# Reading a nanobody interface on an ester cyclase

The nanobody in this study covers a mixed surface on an ester cyclase from Actinomycetes: a leucine-rich helical stretch, a neighbouring strand, a loop bearing aromatic side chains, and a more polar loop near the N-terminus. All the structures and binding outcomes described here are computed, and none has been measured.

Target sequence: MHADFRNHTASPGQSPGRDGVRVATEALHAAFSDFQVELLHCIGADDVVSTHKVFRGRHTGEWFGVPASGRPVEFAIMDITRYRDGLMVEHWAVADALTLLHQTGALG

Starting nanobody: QVQLQESGGGLVQPGGSLRLSCIASGRTLGIEFIGWFRQVPGKERTFVSGIETLSGKTYYVNSVKGRFTISRDRAKNTVYLQMNSLKPEDTAVYYCAALDSYDLAFYWGQGTQVTVSS

Structure prediction before any mutation:
């Protein structure tokens, strides 16, 4: 990642820079095990790459206050990443968070 | 990031009513779900009621169905929990919570105390 990297959709308590990405990745892996990613679409134009992917795993750890359920999860994430000199410099993401919430059983 | 502020808690007799409010501010565009959880000291937070921001679909834990009603004033970015026929077992700290699709996180308010006793 570029030294000027900025994650425009950083999580709570997460810095938008390079260290924030590492912490967010660790939190995701702490909440979900057997983690797999399927790439559905990857589109590039100029200095931007966009991906559409599905995450699969099991909810085996705490997820932002939602206790582990042990349930399988499967949800989509889309992101946009800008590159400069071959390094990531900006990032935006959106996830199907409501589907994930239902899959955890938090709503009953 | 979204910020949540609860209000409306207090002391009430059994059979009484309270209305909780949760005002959302900051980044709200990605918020897909807003709801209420409650916590008794020494126990984990448990779901009470919630509402999907787009569809308006509502959810209730069985123990509050028919007694609690969740609603949303979209113009004021506020979610309400009308609590009727309150029982001592409803005593807890009530937290507003919101799910943000942009960072895949739950955000929590600071909580408001509800106490139901004679």
């Amino acid at each position: 990642m570029h030294a000027d990297f900025r994650n425009h959709t950083a999580s709570p308590g997460q810095s938008p820079g390079r260290d924030g990405v590492r912490v967010a990745t660790e939190a995701l892996h702490a909440a979900f095990s057997d983690f797999q990613v399927e790439l559905l679409h990857c589109i590039g134009a100029d200095d931007v790459v966009s991906t559409h992917k599905v995450f699969r795993g099991r909810h085996t750890g705490e997820w932002f206050g939602v206790p582990a359920s042990g349930r399988p999860v499967e949800f989509a994430i889309m992101d946009i990443t800008r590159y400069r000199d071959g390094l990531m410099v900006e990032h935006w993401a959106v996830a199907d968070a409501l589907t994930l919430l239902h899959q955890t059983g938090a709503l009953g | 990031q979204v910020q949540l502020q609860e209000s409306g808690g207090g002391l009430v007799q059994p059979g009484g009513s309270l209305r909780l409010s949760c005002i959302a501010s900051g980044r709200t565009l990605g918020i897909e779900f807003i709801g209420w959880f409650r916590q008794v000291p020494g126990k984990e937070r448990t779901f009470v009621s919630g509402i999907e921001t787009l569809s308006g679909k509502t959810y209730y834990v069985n123990s509050v169905k028919g007694r609690f009603t969740i609603s949303r004033d979209r113009a004021k970015n506020t979610v309400y929990l009308q609590m009727n026929s309150l029982k001592p077992e409803d005593t807890a700290v009530y937290y507003c919570a919101a799910l943000d699709s942009y960072d895949l996180a739950f955000y929590w308010g600071q909580g408001t105390q509800v106490t139901v006793s004679s």

Residues are numbered sequentially along each chain, without an antibody numbering scheme. At the start, the binder's CDR3 loop spans target S11, W63 and A95, while CDR1 and CDR2 meet the helix around target L98 and H102. Each variant is made from the best design so far and compared with it, and its swaps are carried forward only if the prediction improves.

## CDR3 between the polar and aromatic loops

Variant 1 makes the swaps D103S, A105S and F106P, and predicted affinity is higher. Binder S103 still rests against target S11, though without the backbone hydrogen bond that D103 makes. Position 105 trades packing on target P12 and F64 for hydrogen bonds to S11 and Q14, plausibly a good match for this polar loop. Position 106 moves from target V66 and L101 to F64, which binder F33 and F37 now reach as well. No single swap can take the credit, and all three are carried forward.

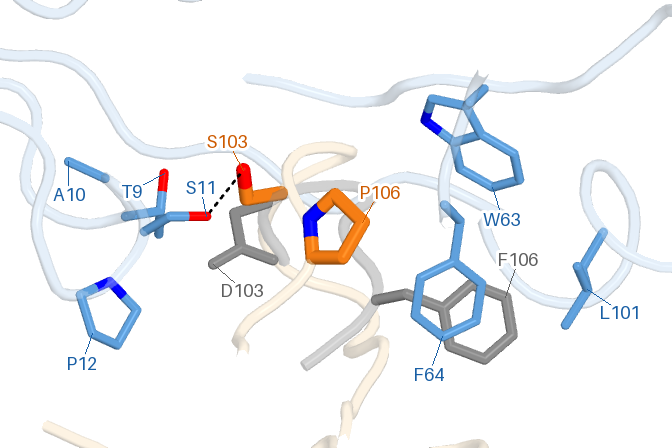
D103S and F106P near target S11, F64 and L101, with old side chains in gray, new ones in orange and target residues in blue. Here and below, any dashes link polar atoms that lie close in one sampled model; the description keeps to bonds found in a majority of the models.

Variant 2 combines I31T, S103G, S105A and P106F, a set predicted to be harmful. Binder position 31 has no lasting contact either way, and G103 gains a backbone hydrogen bond to target S11. Alanine at 105 gives up the bonds to target S11 and Q14 to lie against F64. Phenylalanine at 106 returns to target V66 and L101, while binder F33 and F37 leave target F64. Undoing much of the previous arrangement may be the cost.

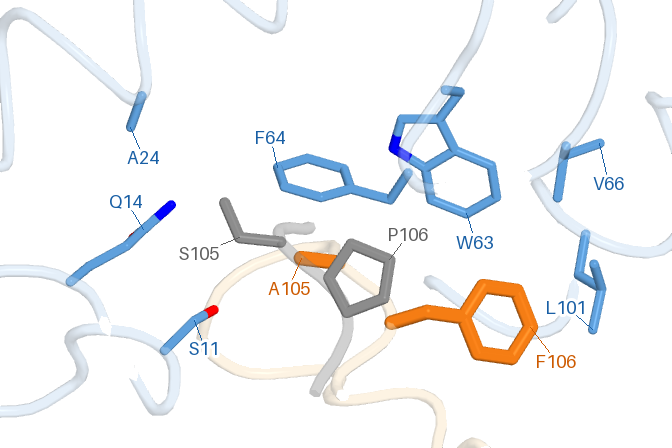
P106F and S105A with target S11, Q14, F64, V66 and L101.

## The hydrophobic centre and its neighbours

With F33L and L104R in variant 3, predicted affinity is much lower. The smaller leucine at binder position 33 keeps target L98 and L107 but loses F64 and L101. Binder L104 sits among target L28, F75, A95 and A97, whereas arginine makes only backbone hydrogen bonds, to target S11 and W63. A charged group is expensive to bury among nonpolar side chains, so arginine probably suits this pocket poorly, although both swaps remove packing.

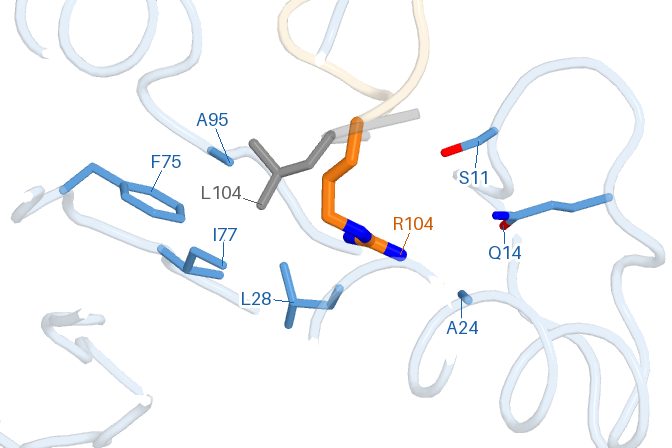
L104R with target S11, L28, F75 and A95.

Variant 4 pairs L99I with P106Y, and predicted affinity is lower. Isoleucine at binder position 99 keeps target W63, F64 and A97 but loses L101. Binder Y106 adds target W63, yet binder L104 loses its backbone hydrogen bond to that residue and exchanges target L28 for L100. Isoleucine branches closer to the backbone than leucine, and tyrosine is much bulkier than proline, so the trouble may be one of shape.

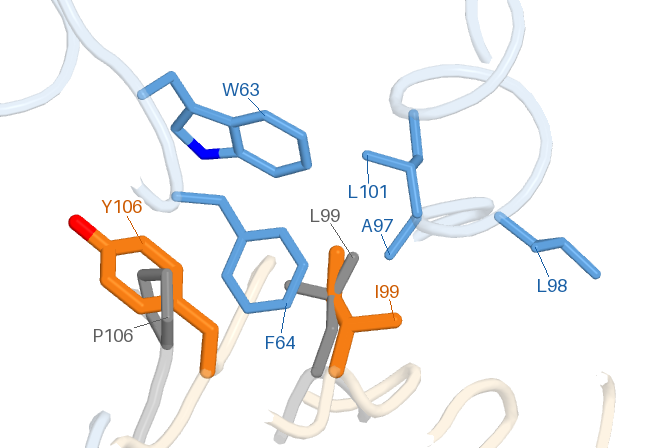
L99I and P106Y beside target W63, F64, A97 and L101.

Variant 5 brings F33D, Y102H and L104I, together predicted to be very harmful. Beforehand, binder F33 lies against target F64, L98, L101 and L107, binder Y102 against target T9 and V94, and binder L104 in the pocket. The variant cannot be placed reliably on the target, so there are no new contacts to compare. Putting aspartate on the nonpolar patch is a reasonable suspect, but the other swaps may contribute.

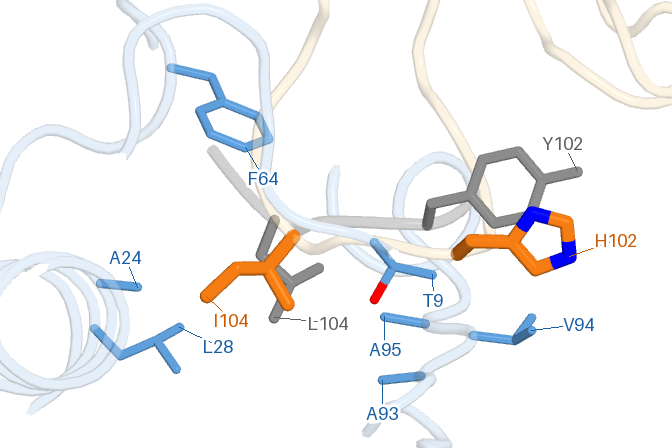
L104I and Y102H with target T9, L28, V94 and A95.

In variant 6, D100I, S101Y, S105Y and P106M give much lower predicted affinity. Binder position 100 loses a marginal contact with target A97. Binder Y101 keeps the main-chain hydrogen bond to target A95 and adds V94, while binder Y105 spreads over target S11, Q14 and F64 and bonds to the backbone of A24. Methionine at 106 shifts to target L101, and binder F33 and F37 lose target F64. The added bulk may disturb how the loop sits, even as it makes new contacts.

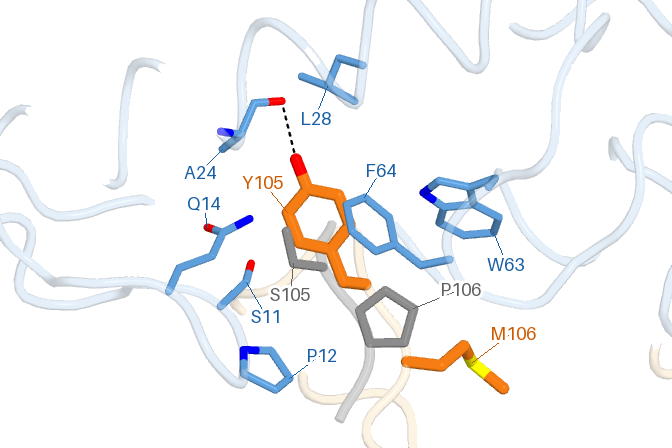
S105Y and P106M with target S11, Q14, A24 and F64.

## The helix face and the flanks of CDR3

Variant 7 makes the swaps Y59F and P106F, and predicted affinity is higher. Binder F59 lacks the tyrosine hydroxyl but covers the same target residues, H102 and L107. Binder F106 leaves target F64 for V66 and L101, nonpolar partners suited to a phenyl ring. Elsewhere, binder L99 gains target L98 and binder E44 gains target P67, while binder F33 and F37 lose target F64.

That loss also occurs in variants 2 and 6, so it cannot by itself decide an outcome. P106F likewise appears in variant 2, which suggests that the accompanying swaps matter. Y59F and P106F join S103 and S105 in the best design so far.

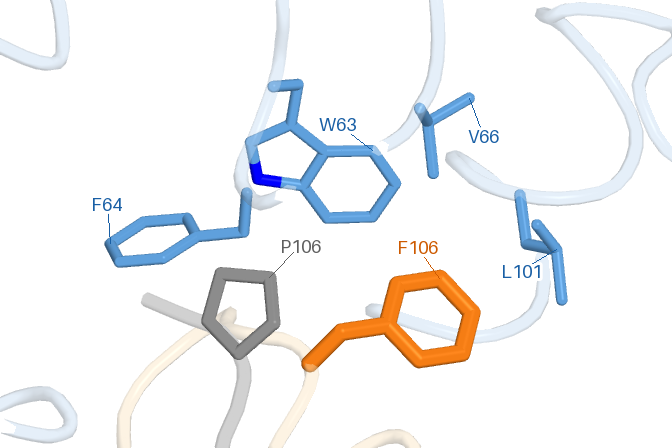
P106F among target W63, F64, V66 and L101.

Variant 8 carries L99T, Y102G, L104R and Y107M, and is predicted to be very harmful. In the best design so far, binder L99 touches target W63, A97, L98 and L101, and binder L104 touches target W63, F75, A95, A97 and L100. The two tyrosines cover target T9, V94 and P12. No dependable bound structure emerges after the swaps, plausibly because so much nonpolar packing is disturbed at once.

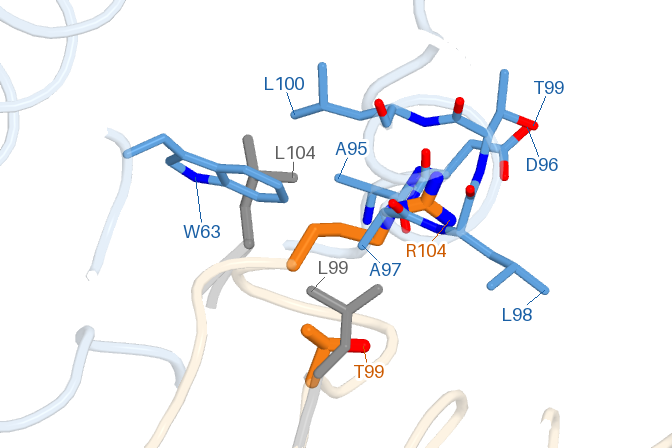
L104R and L99T, laid onto the earlier design's pose, with target W63, A95, A97 and L100.

For variant 9, with E32I, S101T, S105G and F106R, predicted affinity is lower. Binder I32 removes a negative charge near target D96 and packs against A97 and L98, but sacrifices a hydrogen bond to the L98 backbone. Binder T101 adds contact with target V94 and a further bond to A95. Glycine at 105 only grazes target S11 and P12, where serine bonds and packs, and arginine at 106 moves from target V66 and L101 to W63 and F64. The losses seem to outweigh any relief of charge repulsion.

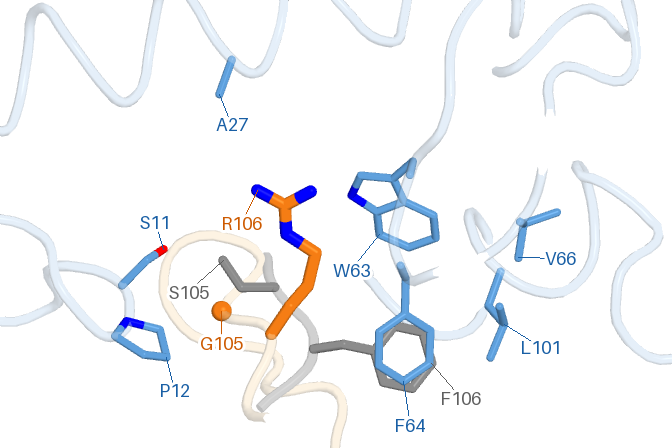
F106R and S105G with target S11, P12, W63, F64 and V66.

Variant 10 combines I31T, L54I, F59Y and S103D, and predicted affinity is much lower. Binder positions 31 and 54 make no consistent contact before or after. Binder Y59 adds a hydrogen bond to target H102, while binder D103 loses the backbone bond to target S11. Binder L99 also loses target L98, and binder S105 loses target P12. These modest changes do not explain so large a drop.

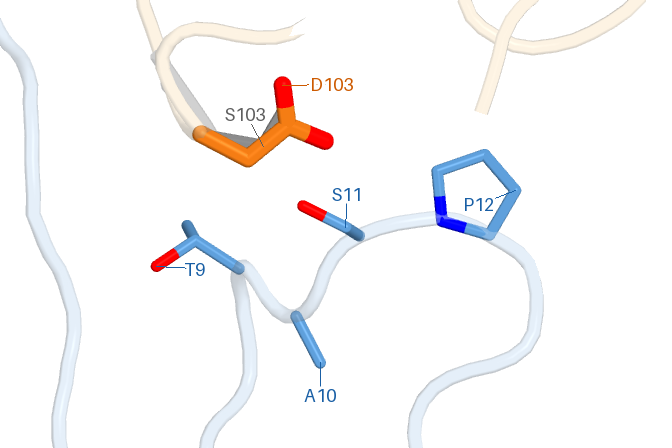
S103D beside target T9, A10, S11 and P12.

The swaps S101T, S105T, F106M and Y107G in variant 11 are predicted to be very harmful. Binder T101 again adds a bond to target A95, but binder T105 lacks serine's hydrogen bond to target S11 and its contact with P12. Methionine at 106 keeps target L101 without V66. Glycine at 107 removes the ring that lies on target P12, although binder Q1 now touches that proline. Since binder S103 also loses its bond to target S11, a looser hold on the polar loop is a likely contributor.

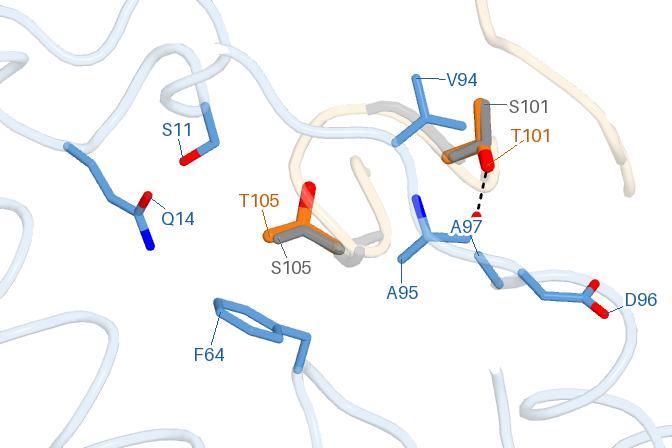
S105T and S101T with target S11, F64, V94 and A95.

## The pocket around target F75 and its rim

Variant 12 pairs S103K with L104F, and predicted affinity is lower. Binder K103 keeps the backbone bond to target S11, packs against T9 and bonds to the backbone of A10. Binder F104 reaches target F32 and retains W63, F75, A95 and L100, but gives up A97 and the backbone bond to W63. The cost may lie partly elsewhere: binder S105 loses its bond to target S11, binder F59 leaves target L107, and binder W108 stops packing against target F64.

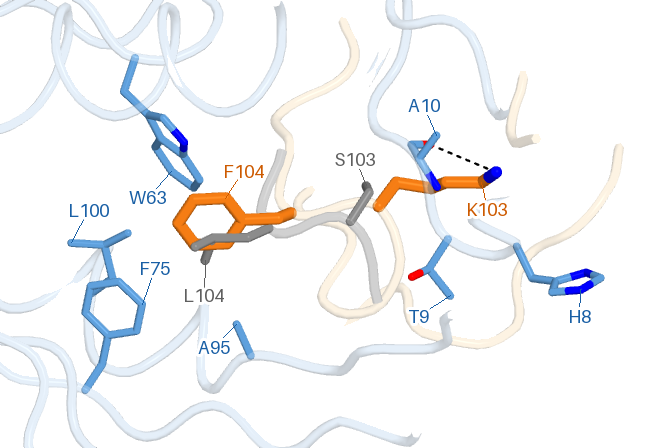
L104F and S103K with target T9, A10, W63, F75 and L100.

With S103P and L104Y, variant 13 has much lower predicted affinity. Proline, which has no backbone NH to donate, touches target T9 and A10 but loses the bond to S11. Tyrosine keeps only target A95 and A97, losing W63, F75 and L100. Its hydroxyl may be hard to accommodate in the pocket, or proline may constrain the loop so that the ring cannot settle.

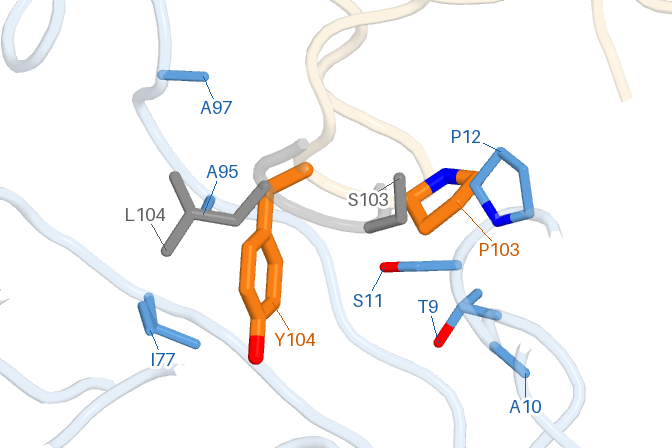
L104Y and S103P with target T9, A10, A95 and A97.

Variant 14 introduces E52L, F59L and L104Q, a combination predicted to be very harmful. Before the swaps, binder E52 rests on target L98 and hydrogen-bonds to H102, binder F59 covers target H102 and L107, and binder L104 occupies the pocket. The variant's position on the target is too uncertain to read. Leucine cannot replace glutamate's side-chain hydrogen bond, and glutamine brings a polar amide to a nonpolar site, so both regions may suffer.

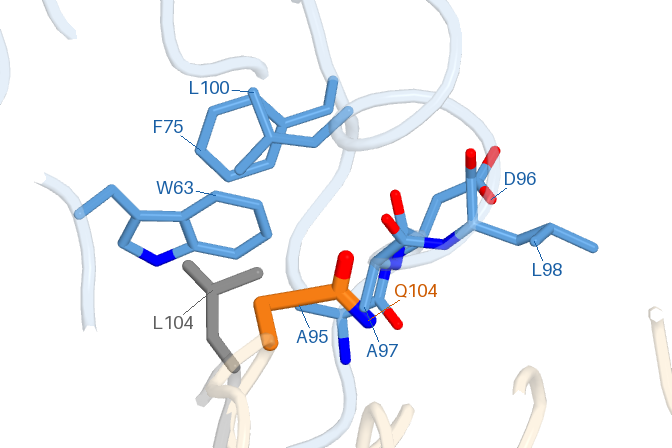
L104Q, laid onto the earlier design's pose, with target W63, F75, A95 and L100.

In variant 15, with F59P, L99D, D100E and S103R, predicted affinity is much lower. Again the modelled complex is unreliable, leaving only the old contacts as a guide. Proline removes the ring that covers target H102 and L107, and aspartate puts a charge where leucine meets target W63, A97, L98 and L101. Either could be costly. The effects at binder position 100, which skims target A97, and at 103, which bonds to target S11, cannot be separated out.

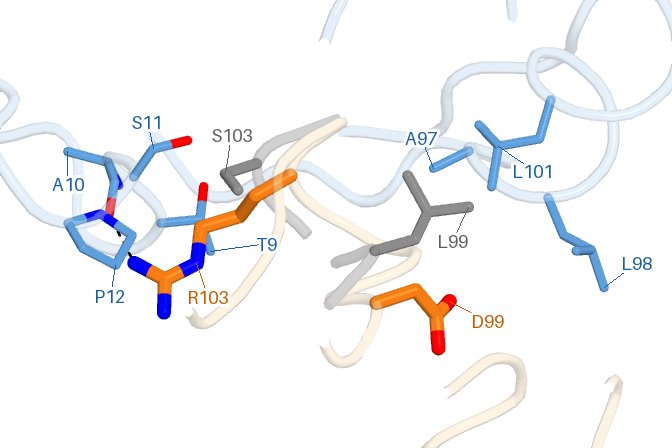
S103R and L99D with target T9, S11, A97, L98 and L101.

Variant 16 combines S103K, L104F, S105A and F106L, and predicted affinity is higher. Binder K103 and F104 make the same contacts as in variant 12, adding target T9, A10 and F32. Binder A105 keeps target P12 and F64 without serine's bond to S11. Binder L106 only brushes target W63, F64 and V66, where phenylalanine packs against V66 and L101.

Variants 12 and 16 differ only by S105A and F106L, so that pair turns a predicted loss into a gain. Smaller neighbours may give the loop room to seat the larger F104, though the contacts do not establish this. All four swaps are kept.

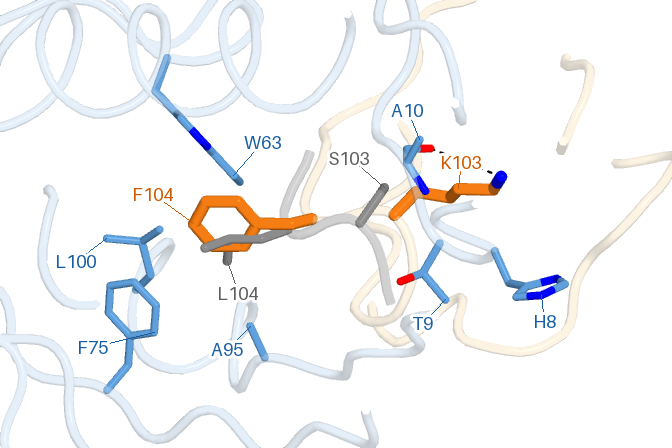
L104F and S103K among target T9, A10, W63, F75 and A95.

## The interface as a whole

Variant 16 is the best design overall, with much higher predicted affinity than the starting nanobody. Its net changes are Y59F, D103K, L104F and F106L, since position 105 has returned to alanine.

Final nanobody: QVQLQESGGGLVQPGGSLRLSCIASGRTLGIEFIGWFRQVPGKERTFVSGIETLSGKTFYVNSVKGRFTISRDRAKNTVYLQMNSLKPEDTAVYYCAALDSYKFALYWGQGTQVTVSS

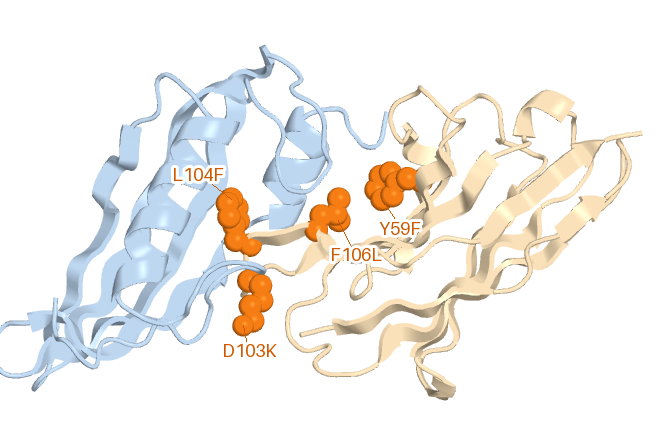
The final complex, with the target in pale blue, the binder in pale orange and side chains that differ from the start as orange spheres.

The predictions favor a binder with a nonpolar centre. Binder position 104 suits leucine, or phenylalanine when accompanied by K103, A105 and L106, in the pocket lined by target W63, F75, A95 and L100. Binder L99 and F33 cover the surface around target L98, and binder F59 lays an aromatic ring against target H102.

Around that centre, the favored design keeps hydrogen bonds from binder S101 to target A95, binder E52 to target H102, binder E32 to target L98, and binder K103 to target A10 and S11. Binder Y102 and Y107 supply rings for target T9, V94 and P12. Position 105 fares best when small, as alanine or serine, while the preferred residue at 106 appears to depend on the rest of the design.

The predictions disfavor variants with charged or polar side chains at binder positions 33, 99 or 104, and those with glycine in place of Y102 or Y107, although each of these comes with other swaps. Extra contacts alone are no assurance of higher predicted affinity, and binder positions 103 to 106 are best chosen together.